The starting design is an 85-residue helical minibinder aimed at a YqcC-like domain-containing protein from Alteromonas. All structures and binding outcomes described here are computed predictions, not measurements.

Target sequence: MSAASGILPSRSIRQTLNHVMTMKLIEEFEYHLNTLETAMRQTKTWPNKSPSKAQLASTAPFAIDTLSFFEWLAYVFVPKCHYLIAMGQLPGKMAISPAAHMYAPDCPESILVQLLALDKLTERNKK

Starting binder sequence: SPFEELAIYLSGYQWGGMPDAEQMAAYLKQNRPVIEEVEKGIEDEEDLRRFKELKRKVKAGDEEAPKELIEVLERVVEKYERKQQ

Modelled complex:
């Protein structure tokens, strides 16, 4: 099954356009990720101590049995996002803002704003 | 909604983790109202059959069943979300 020639840009042009779009999305994602980290420090929700290896080995979603939501953000979510960005990738569709509402009901607004922005960027990436 | 709550829970597995049968059985028990409402809303007959079968296997300690149950639930949530559009 080959792409229909003559009504689509060439393979080389399409690959270049996709790369540019991906880079733009990654730059926006990184901006919001860095802003999230700053907001967590300013609101004092960034943990004072690293979780133990046993806590980080949790198999529950969001490590809800061993980590606070903010510990999960700082030591699981943020590092994984930086890893993906370094590989030229974004996470799949995510719902971190709704998870914050569910698992951290007193989450500061400045953090929720960034989580929502990050979620929306992964919706745009799904295509 | 129960589908939205389930979707949030399932989204956490993107970041790591795979429950064993004991953990999944505990989740099913602790969240029974949500699970029952989701079950009532499964329209695909094969999805419903698999869901019921996998719940039984999880409760019986089948360690292959949790992953399969997550996959069925992800499909169920995706179908629900498409229907809401």
């Amino acid at each position: 099954m080959s792409a229909a020639s003559g009504i689509l840009p060439s393979r080389s042009i399409r690959q270049t356009l996709n790369h540019v779009m991906t880079m733009k999305l990654i730059e926006e994602f990184e901006y919001h990720l860095n802003t999230l980290e700053t907001a967590m420090r300013q609101t004092k929700t960034w943990p004072n101590k690293s979780p133990s290896k046993a806590q980080l080995a949790s198999t529950a979603p969001f490590a809800i049995d061993t980590l606070s939501f903010f510990e999960w953000l700082a030591y699981v979510f943020v590092p994984k996002c930086h890893y993906l960005i370094a590989m030229g990738q974004l996470p799949g569709k995510m719902a971190i803002s709704p998870a914050a509402h569910m698992y951290a009901p007193d989450c500061p607004e400045s953090i929720l704003v960034q989580l929502l922005a990050l979620d929306k960027l992964t919706e745009r990436n799904k295509k | 909604s129960p589908f939205e709550e389930l979707a949030i829970y399932l989204s956490g597995y993107q970041w790591g983790g795979m429950p064993d049968a004991e953990q999944m059985a505990a989740y099913l028990k602790q969240n029974r109202p949500v699970i029952e409402e989701v079950e009532k809303g499964i329209e695909d007959e094969e999805d419903l059959r698999r869901f019921k079968e996998l719940k039984r296997k999880v409760k019986a300690g089948d360690e292959e069943a949790p992953k399969e149950l997550i996959e069925v639930l992800e499909r169920v949530v995706e179908k629900y979300e498409r229907k809401q559009q």

Helix 1 of the binder supplies most of the interface. Its Trp15 sits in a largely nonpolar pocket lined by target Trp72, Phe77, Lys80, Cys81, Pro91, Met94 and Ile96. Binder Ile8 rests against target Pro98, Ala99, Met102 and Tyr103, while binder Tyr9 and Tyr13 lean on target Pro61. Among the binder's polar residues, Gln14 hydrogen-bonds to the backbone of target Gly92 and Lys93, Gln23 hydrogen-bonds to target Thr59, and Glu81 forms a salt bridge with target Lys93. This design is the first lead.

## Mutant 1: G12A

Problem: What does G12A, which adds a methyl group to helix 1, do?

Solution: It is predicted to diminish binding. Binder Gly12 grazes target Pro61 and Phe62, and the mutant cannot be placed reliably on the target. Alanine usually stabilizes a helix better than glycine, so the cost may come from a lack of room.

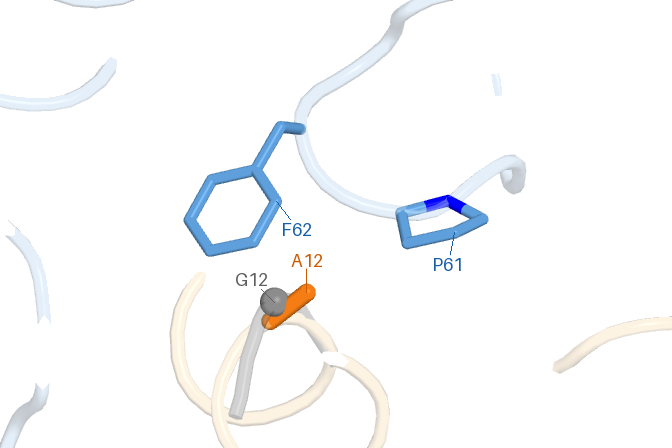
G12A beside target Pro61 and Phe62, with the old side chain in gray, the new one in orange and target residues in blue. The close-ups each come from a single predicted structure, whose polar contacts are dashed; a bond that most other predictions lack is treated as absent in the text.

## Mutant 2: Y9L+G12I

Problem: How does helix 1 fare with the aliphatic pair Y9L+G12I?

Solution: It scores far below the current lead, and its binding position is uncertain. Leucine removes the aromatic ring that lay against target Pro61, while isoleucine puts a branched side chain where glycine had none. Crowding is plausible, but either replacement could contribute.

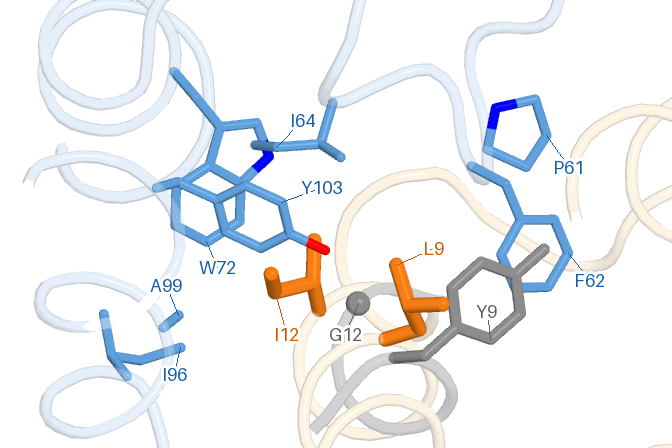
Y9L+G12I, with target residues including Pro61, Phe62 and Trp72.

## Mutant 3: S11A

Problem: What follows when S11A removes a hydroxyl from helix 1?

Solution: The predicted effect is negative. Binder Ser11 only brushes target Phe62 and Ala95, and the mutant has no dependable bound structure. The hydroxyl may suit the nearby target backbone, though such light contacts do not explain the loss.

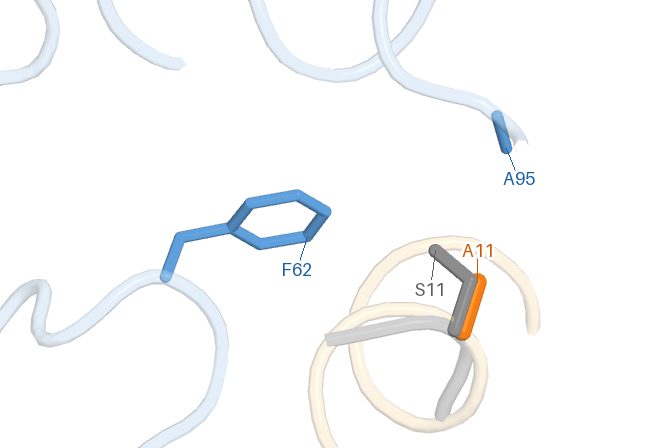
S11A near target Phe62 and Ala95.

## Mutant 4: Q14T+W15M

Problem: Where does Q14T+W15M, at adjacent positions in helix 1, rank?

Solution: It ranks lower than the current lead, with no clear placement on the target. Threonine may be too short to reach the backbone of target Gly92 and Lys93, and flexible methionine lacks the broad ring that met target Trp72 and Phe77. The two effects cannot be separated.

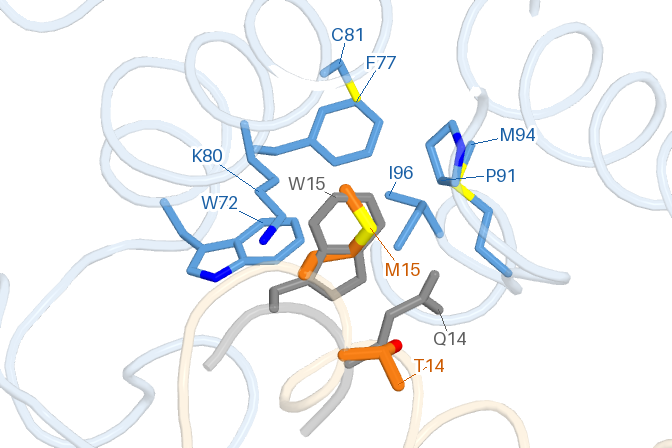
Q14T+W15M, with target residues including Trp72, Phe77 and Met94.

## Mutant 5: Y9N+G12L

Problem: Is Y9N+G12L, also in helix 1, expected to be a stronger or weaker binder?

Solution: It is expected to be a weaker one, and its contacts cannot be read with confidence. Small, polar asparagine probably covers target Pro61 less well than tyrosine, and leucine may crowd target Pro61 and Phe62.

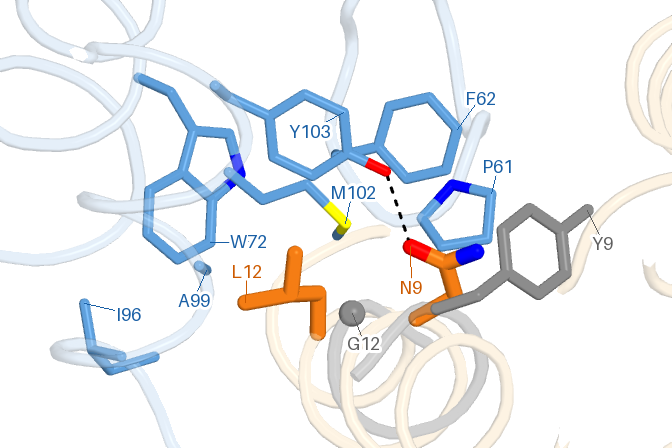
Y9N+G12L, with target residues including Pro61, Phe62 and Tyr103.

## Mutant 6: G12F

Problem: What happens when G12F puts an aromatic ring on helix 1?

Solution: Predicted binding diminishes sharply, and no reliable complex emerges. Phenylalanine could in principle stack with target Pro61 or Phe62, but it needs space to do so. Glycine's faint contacts seem to mark a close approach of the helix rather than a cavity to fill.

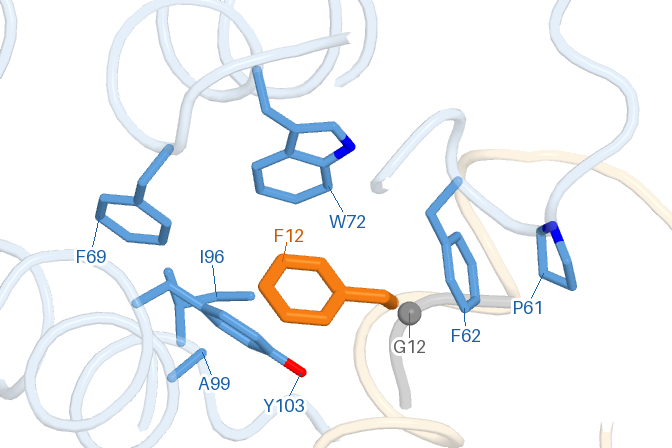
G12F among target residues including Pro61, Phe62, Phe69 and Trp72.

## Mutant 7: G17N

Problem: How does G17N, in the loop after helix 1, affect the design?

Solution: It is predicted to boost binding and becomes the current lead. Binder Gly17 only skimmed target Ser58 and Thr59. Asparagine hydrogen-bonds to the backbone of target Leu56, Ala57 and Ser58 and rests on target Thr59, against which binder Gln23 now also packs. The new amide can both donate and accept hydrogen bonds, which probably suits the backbone groups exposed where a target helix ends.

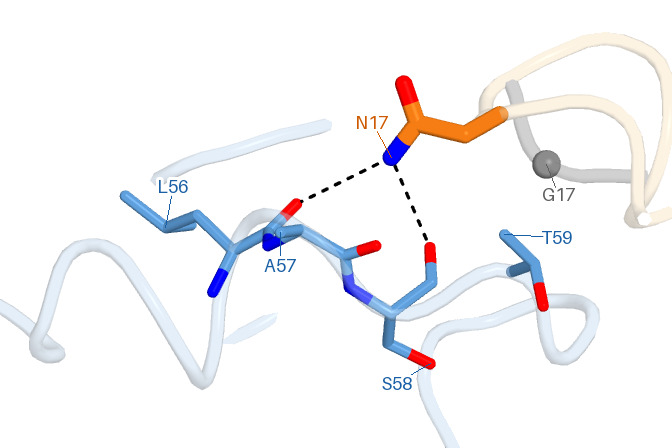
G17N beside target Leu56, Ala57, Ser58 and Thr59.

## Mutant 8: N17S+Q23L

Problem: What is the effect of N17S+Q23L, in that loop and helix 2?

Solution: The predicted effect is strongly negative, and the binding position becomes uncertain. Serine may not span the backbone of target Leu56 to Ser58 as asparagine does, and leucine's side chain cannot hydrogen-bond to target Thr59. Either loss could loosen this polar patch.

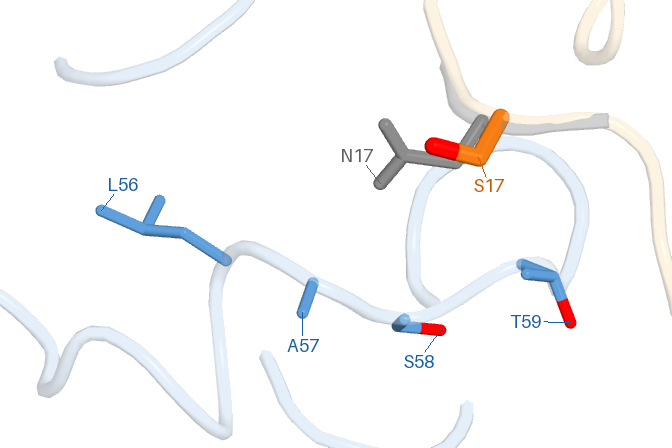
N17S with target Leu56, Ala57, Ser58 and Thr59.

## Mutant 9: W15F

Problem: How does W15F, a smaller aromatic on helix 1, compare?

Solution: It scores above the current lead and is carried forward with G17N. Phenylalanine keeps the contacts with target Trp72, Phe77, Lys80, Pro91 and Met94, though here not Cys81 or Ile96. Binder Ile8 gains target Phe62, and binder Ser11 now meets target Met94 and hydrogen-bonds to the backbone of target Ala95. Binder Glu5 and Tyr9 lose their packing against target Met102 and Pro61, respectively. The smaller ring may let the helix settle more favorably.

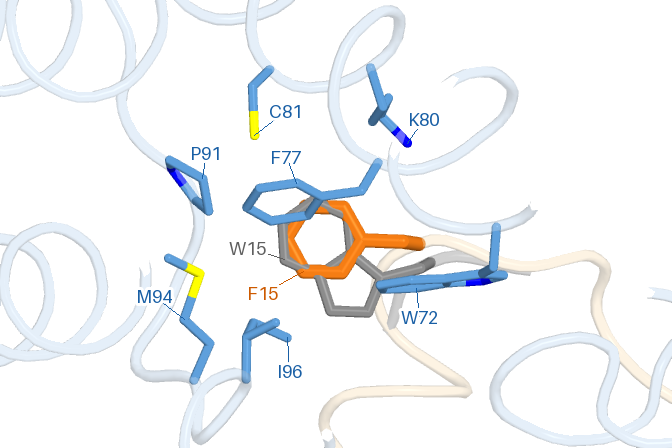
W15F among target residues including Trp72, Phe77, Pro91 and Met94.

## Mutant 10: F15M+Q23H

Problem: What does F15M+Q23H, spanning helices 1 and 2, bring?

Solution: It ranks far lower than the current lead. Methionine stays in the pocket but loses target Met94. Histidine keeps a hydrogen bond to target Thr59, adds one to target Asp65 and packs against target Ala60 instead of Thr59. Binder Tyr9 and Tyr13 also gain target Pro61 and Ala60, respectively. Losing the aromatic ring in the pocket may outweigh these gains, although neither replacement is tested alone.

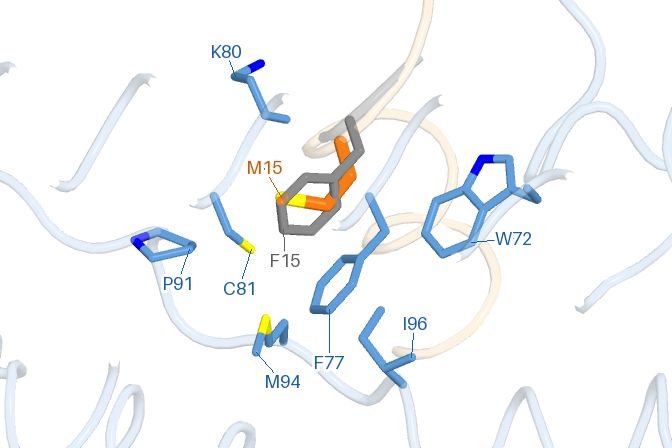
F15M among target residues including Trp72, Phe77 and Met94.

## Mutant 11: Q14I+N17D

Problem: How does Q14I+N17D, in helix 1 and the following loop, fare?

Solution: It is expected to be a much weaker binder and has no trustworthy bound arrangement. Isoleucine cannot make glutamine's hydrogen bonds to target Gly92 and Lys93. Aspartate has asparagine's shape but is charged and lacks its donor group, probably a poor match for backbone carbonyls around target Ser58. Both replacements may matter.

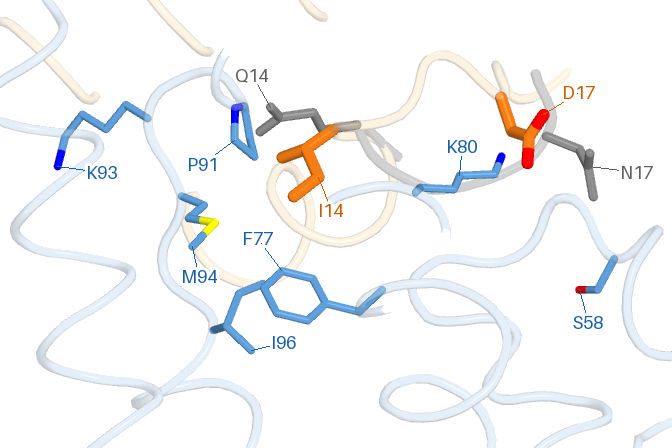
Q14I+N17D, with target residues including Ser58, Pro91 and Lys93.

## Mutant 12: E5L+Y27H

Problem: Where does E5L+Y27H, in helices 1 and 2, rank?

Solution: It ranks higher, and both replacements join the current lead. Leucine packs against target Met102, which glutamate hardly reached, giving that nonpolar side chain a nonpolar partner. Histidine lightly touches target Thr59, Ala60 and Pro61, where tyrosine brushed only Pro61, and binder Pro19 now rests on target Thr59. Leucine offers the simpler explanation, but the credit belongs to the pair.

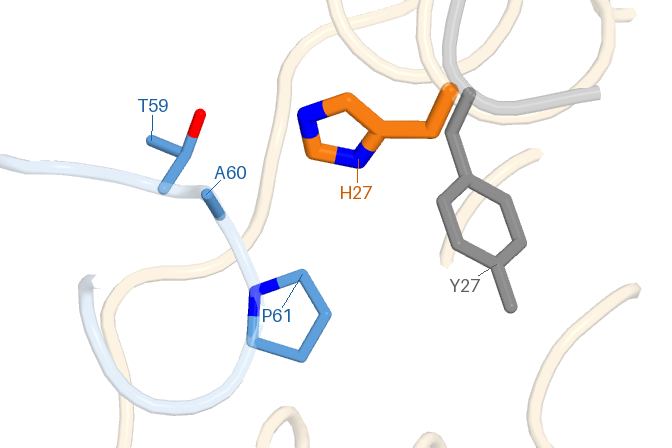
Y27H near target Thr59, Ala60 and Pro61.

## Mutant 13: Y13R+P33E

Problem: What happens when Y13R+P33E adds charges to helices 1 and 2?

Solution: It is predicted to diminish binding greatly. Arginine trades tyrosine's packing against target Pro61 for a hydrogen bond to the backbone of target Thr59, while binder Tyr9 and Ser11 pick up packing with target Pro61 and Ala95, respectively. Binder position 33 has no lasting target contact before or after. Losing the tyrosine ring is a likely cause, though an indirect effect of P33E remains possible.

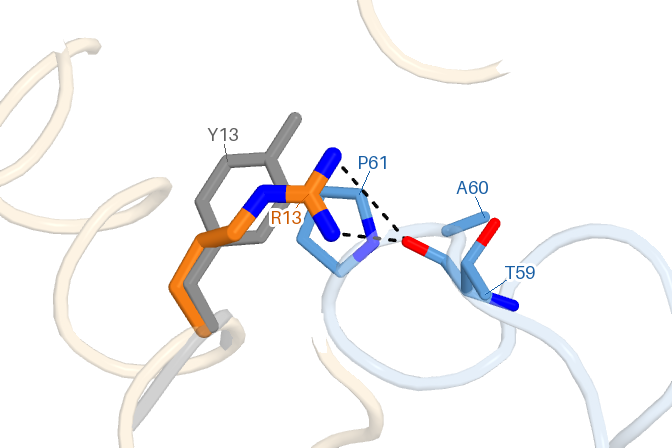
Y13R beside target Thr59, Ala60 and Pro61.

## Mutant 14: H27K

Problem: How does H27K, a flexible positive side chain on helix 2, compare?

Solution: It scores below the current lead. Histidine and lysine both just graze target Thr59, Ala60 and Pro61, so the contacts do not account for the difference.

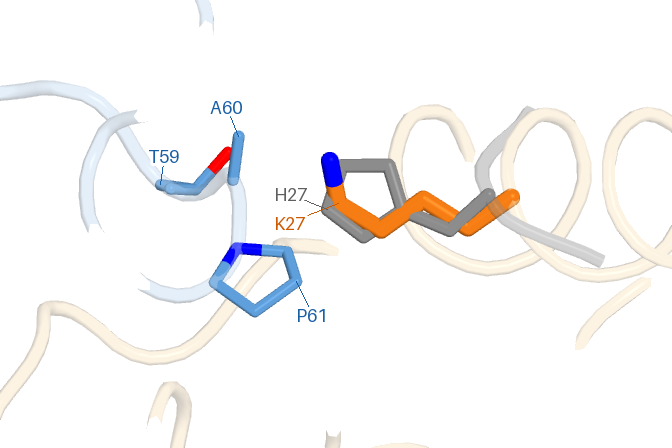
H27K near target Thr59, Ala60 and Pro61.

## Mutant 15: G12S

Problem: What does G12S, a small polar addition to helix 1, do?

Solution: The predicted effect is large and negative. Serine presses against target Pro61 and Phe62, which glycine only grazed, and hydrogen-bonds to the latter's backbone. Binder Asn17 gains packing with target Ala57, and binder His27 engages target Thr59 and Ala60, but binder Tyr13 loses target Pro61. Even a small side chain may shift the helix, so added contacts need not mean a better fit.

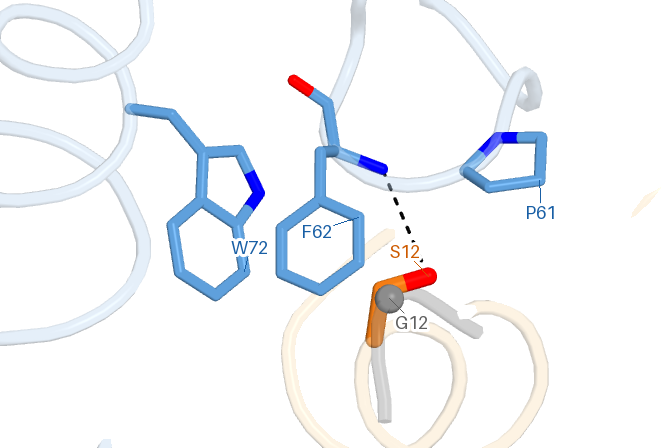
G12S with target Pro61, Phe62 and Trp72.

## Mutant 16: E68K

Problem: What follows from the charge reversal E68K in helix 4?

Solution: Predicted binding is essentially unchanged, and the current lead stays. Neither side chain makes sustained contact with the target, which probably explains the indifference to charge.

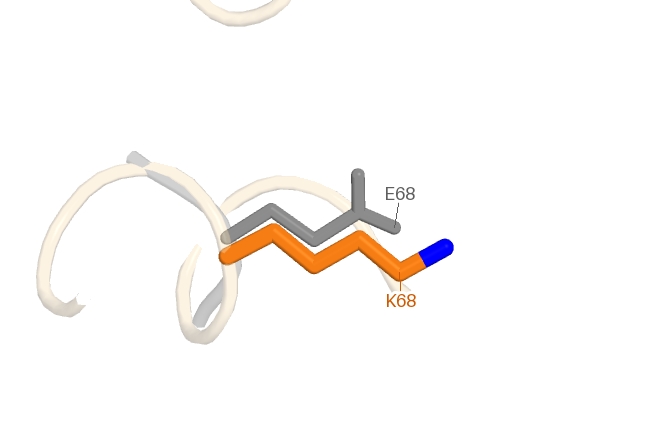
E68K, with no target residue close enough to be drawn.

## Mutant 17: E78D

Problem: How does E78D, a shorter acid on helix 4, fare?

Solution: It ranks about level with the current lead and is not kept. Glutamate forms a salt bridge with target Lys126, whereas aspartate merely brushes target Lys93. That bridge appears to contribute little, as is common for charge pairs exposed to water.

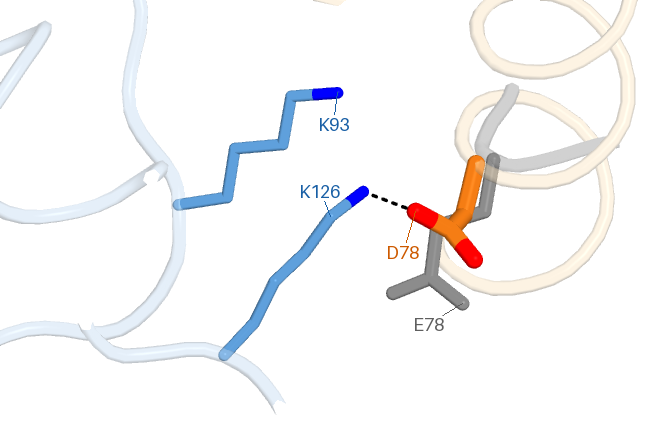
E78D with target Lys93 and Lys126.

## What the target wants

The best design is mutant 12, which carries E5L+W15F+G17N+Y27H and is expected to be a much stronger binder than the start.

Its sequence: SPFELLAIYLSGYQFGNMPDAEQMAAHLKQNRPVIEEVEKGIEDEEDLRRFKELKRKVKAGDEEAPKELIEVLERVVEKYERKQQ

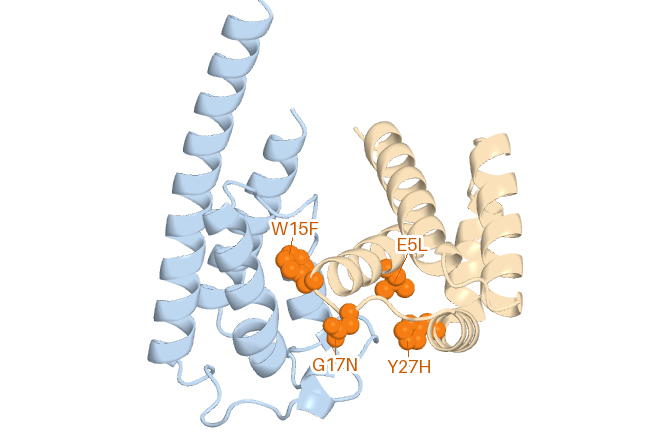
The whole final complex, with the target in pale blue, the binder in pale orange and side chains that differ from the start as orange spheres.

The predictions favor a closely seated helix 1, with phenylalanine at binder position 15 in the pocket around target Trp72, Phe77 and Met94. Nonpolar packing continues with binder Ile8 against target Phe62, Pro98, Ala99 and Met102, and the ring of binder Tyr13 against target Pro61. Binder Leu5, which meets target Met102, is favored jointly with binder His27. At binder position 12, glycine outranks every alternative tried, and at position 11 serine outranks alanine.

Around this core, the predictions favor neutral amides: binder Asn17 for the backbone of target Leu56 to Ser58, binder Gln14 for that of target Gly92 and Lys93, and binder Gln23 for target Thr59. Of these, only the asparagine is supported by a single replacement. Binder Glu78 and Glu81 pair with target Lys126 and Lys93, respectively, though the first bridge seems dispensable and the second is untested.

On the binder, the predictions argue against a side chain at position 12 and lysine at 27. Less directly, from paired replacements, they also argue against methionine at 15, arginine at 13 and giving up the amides at 14, 17 and 23.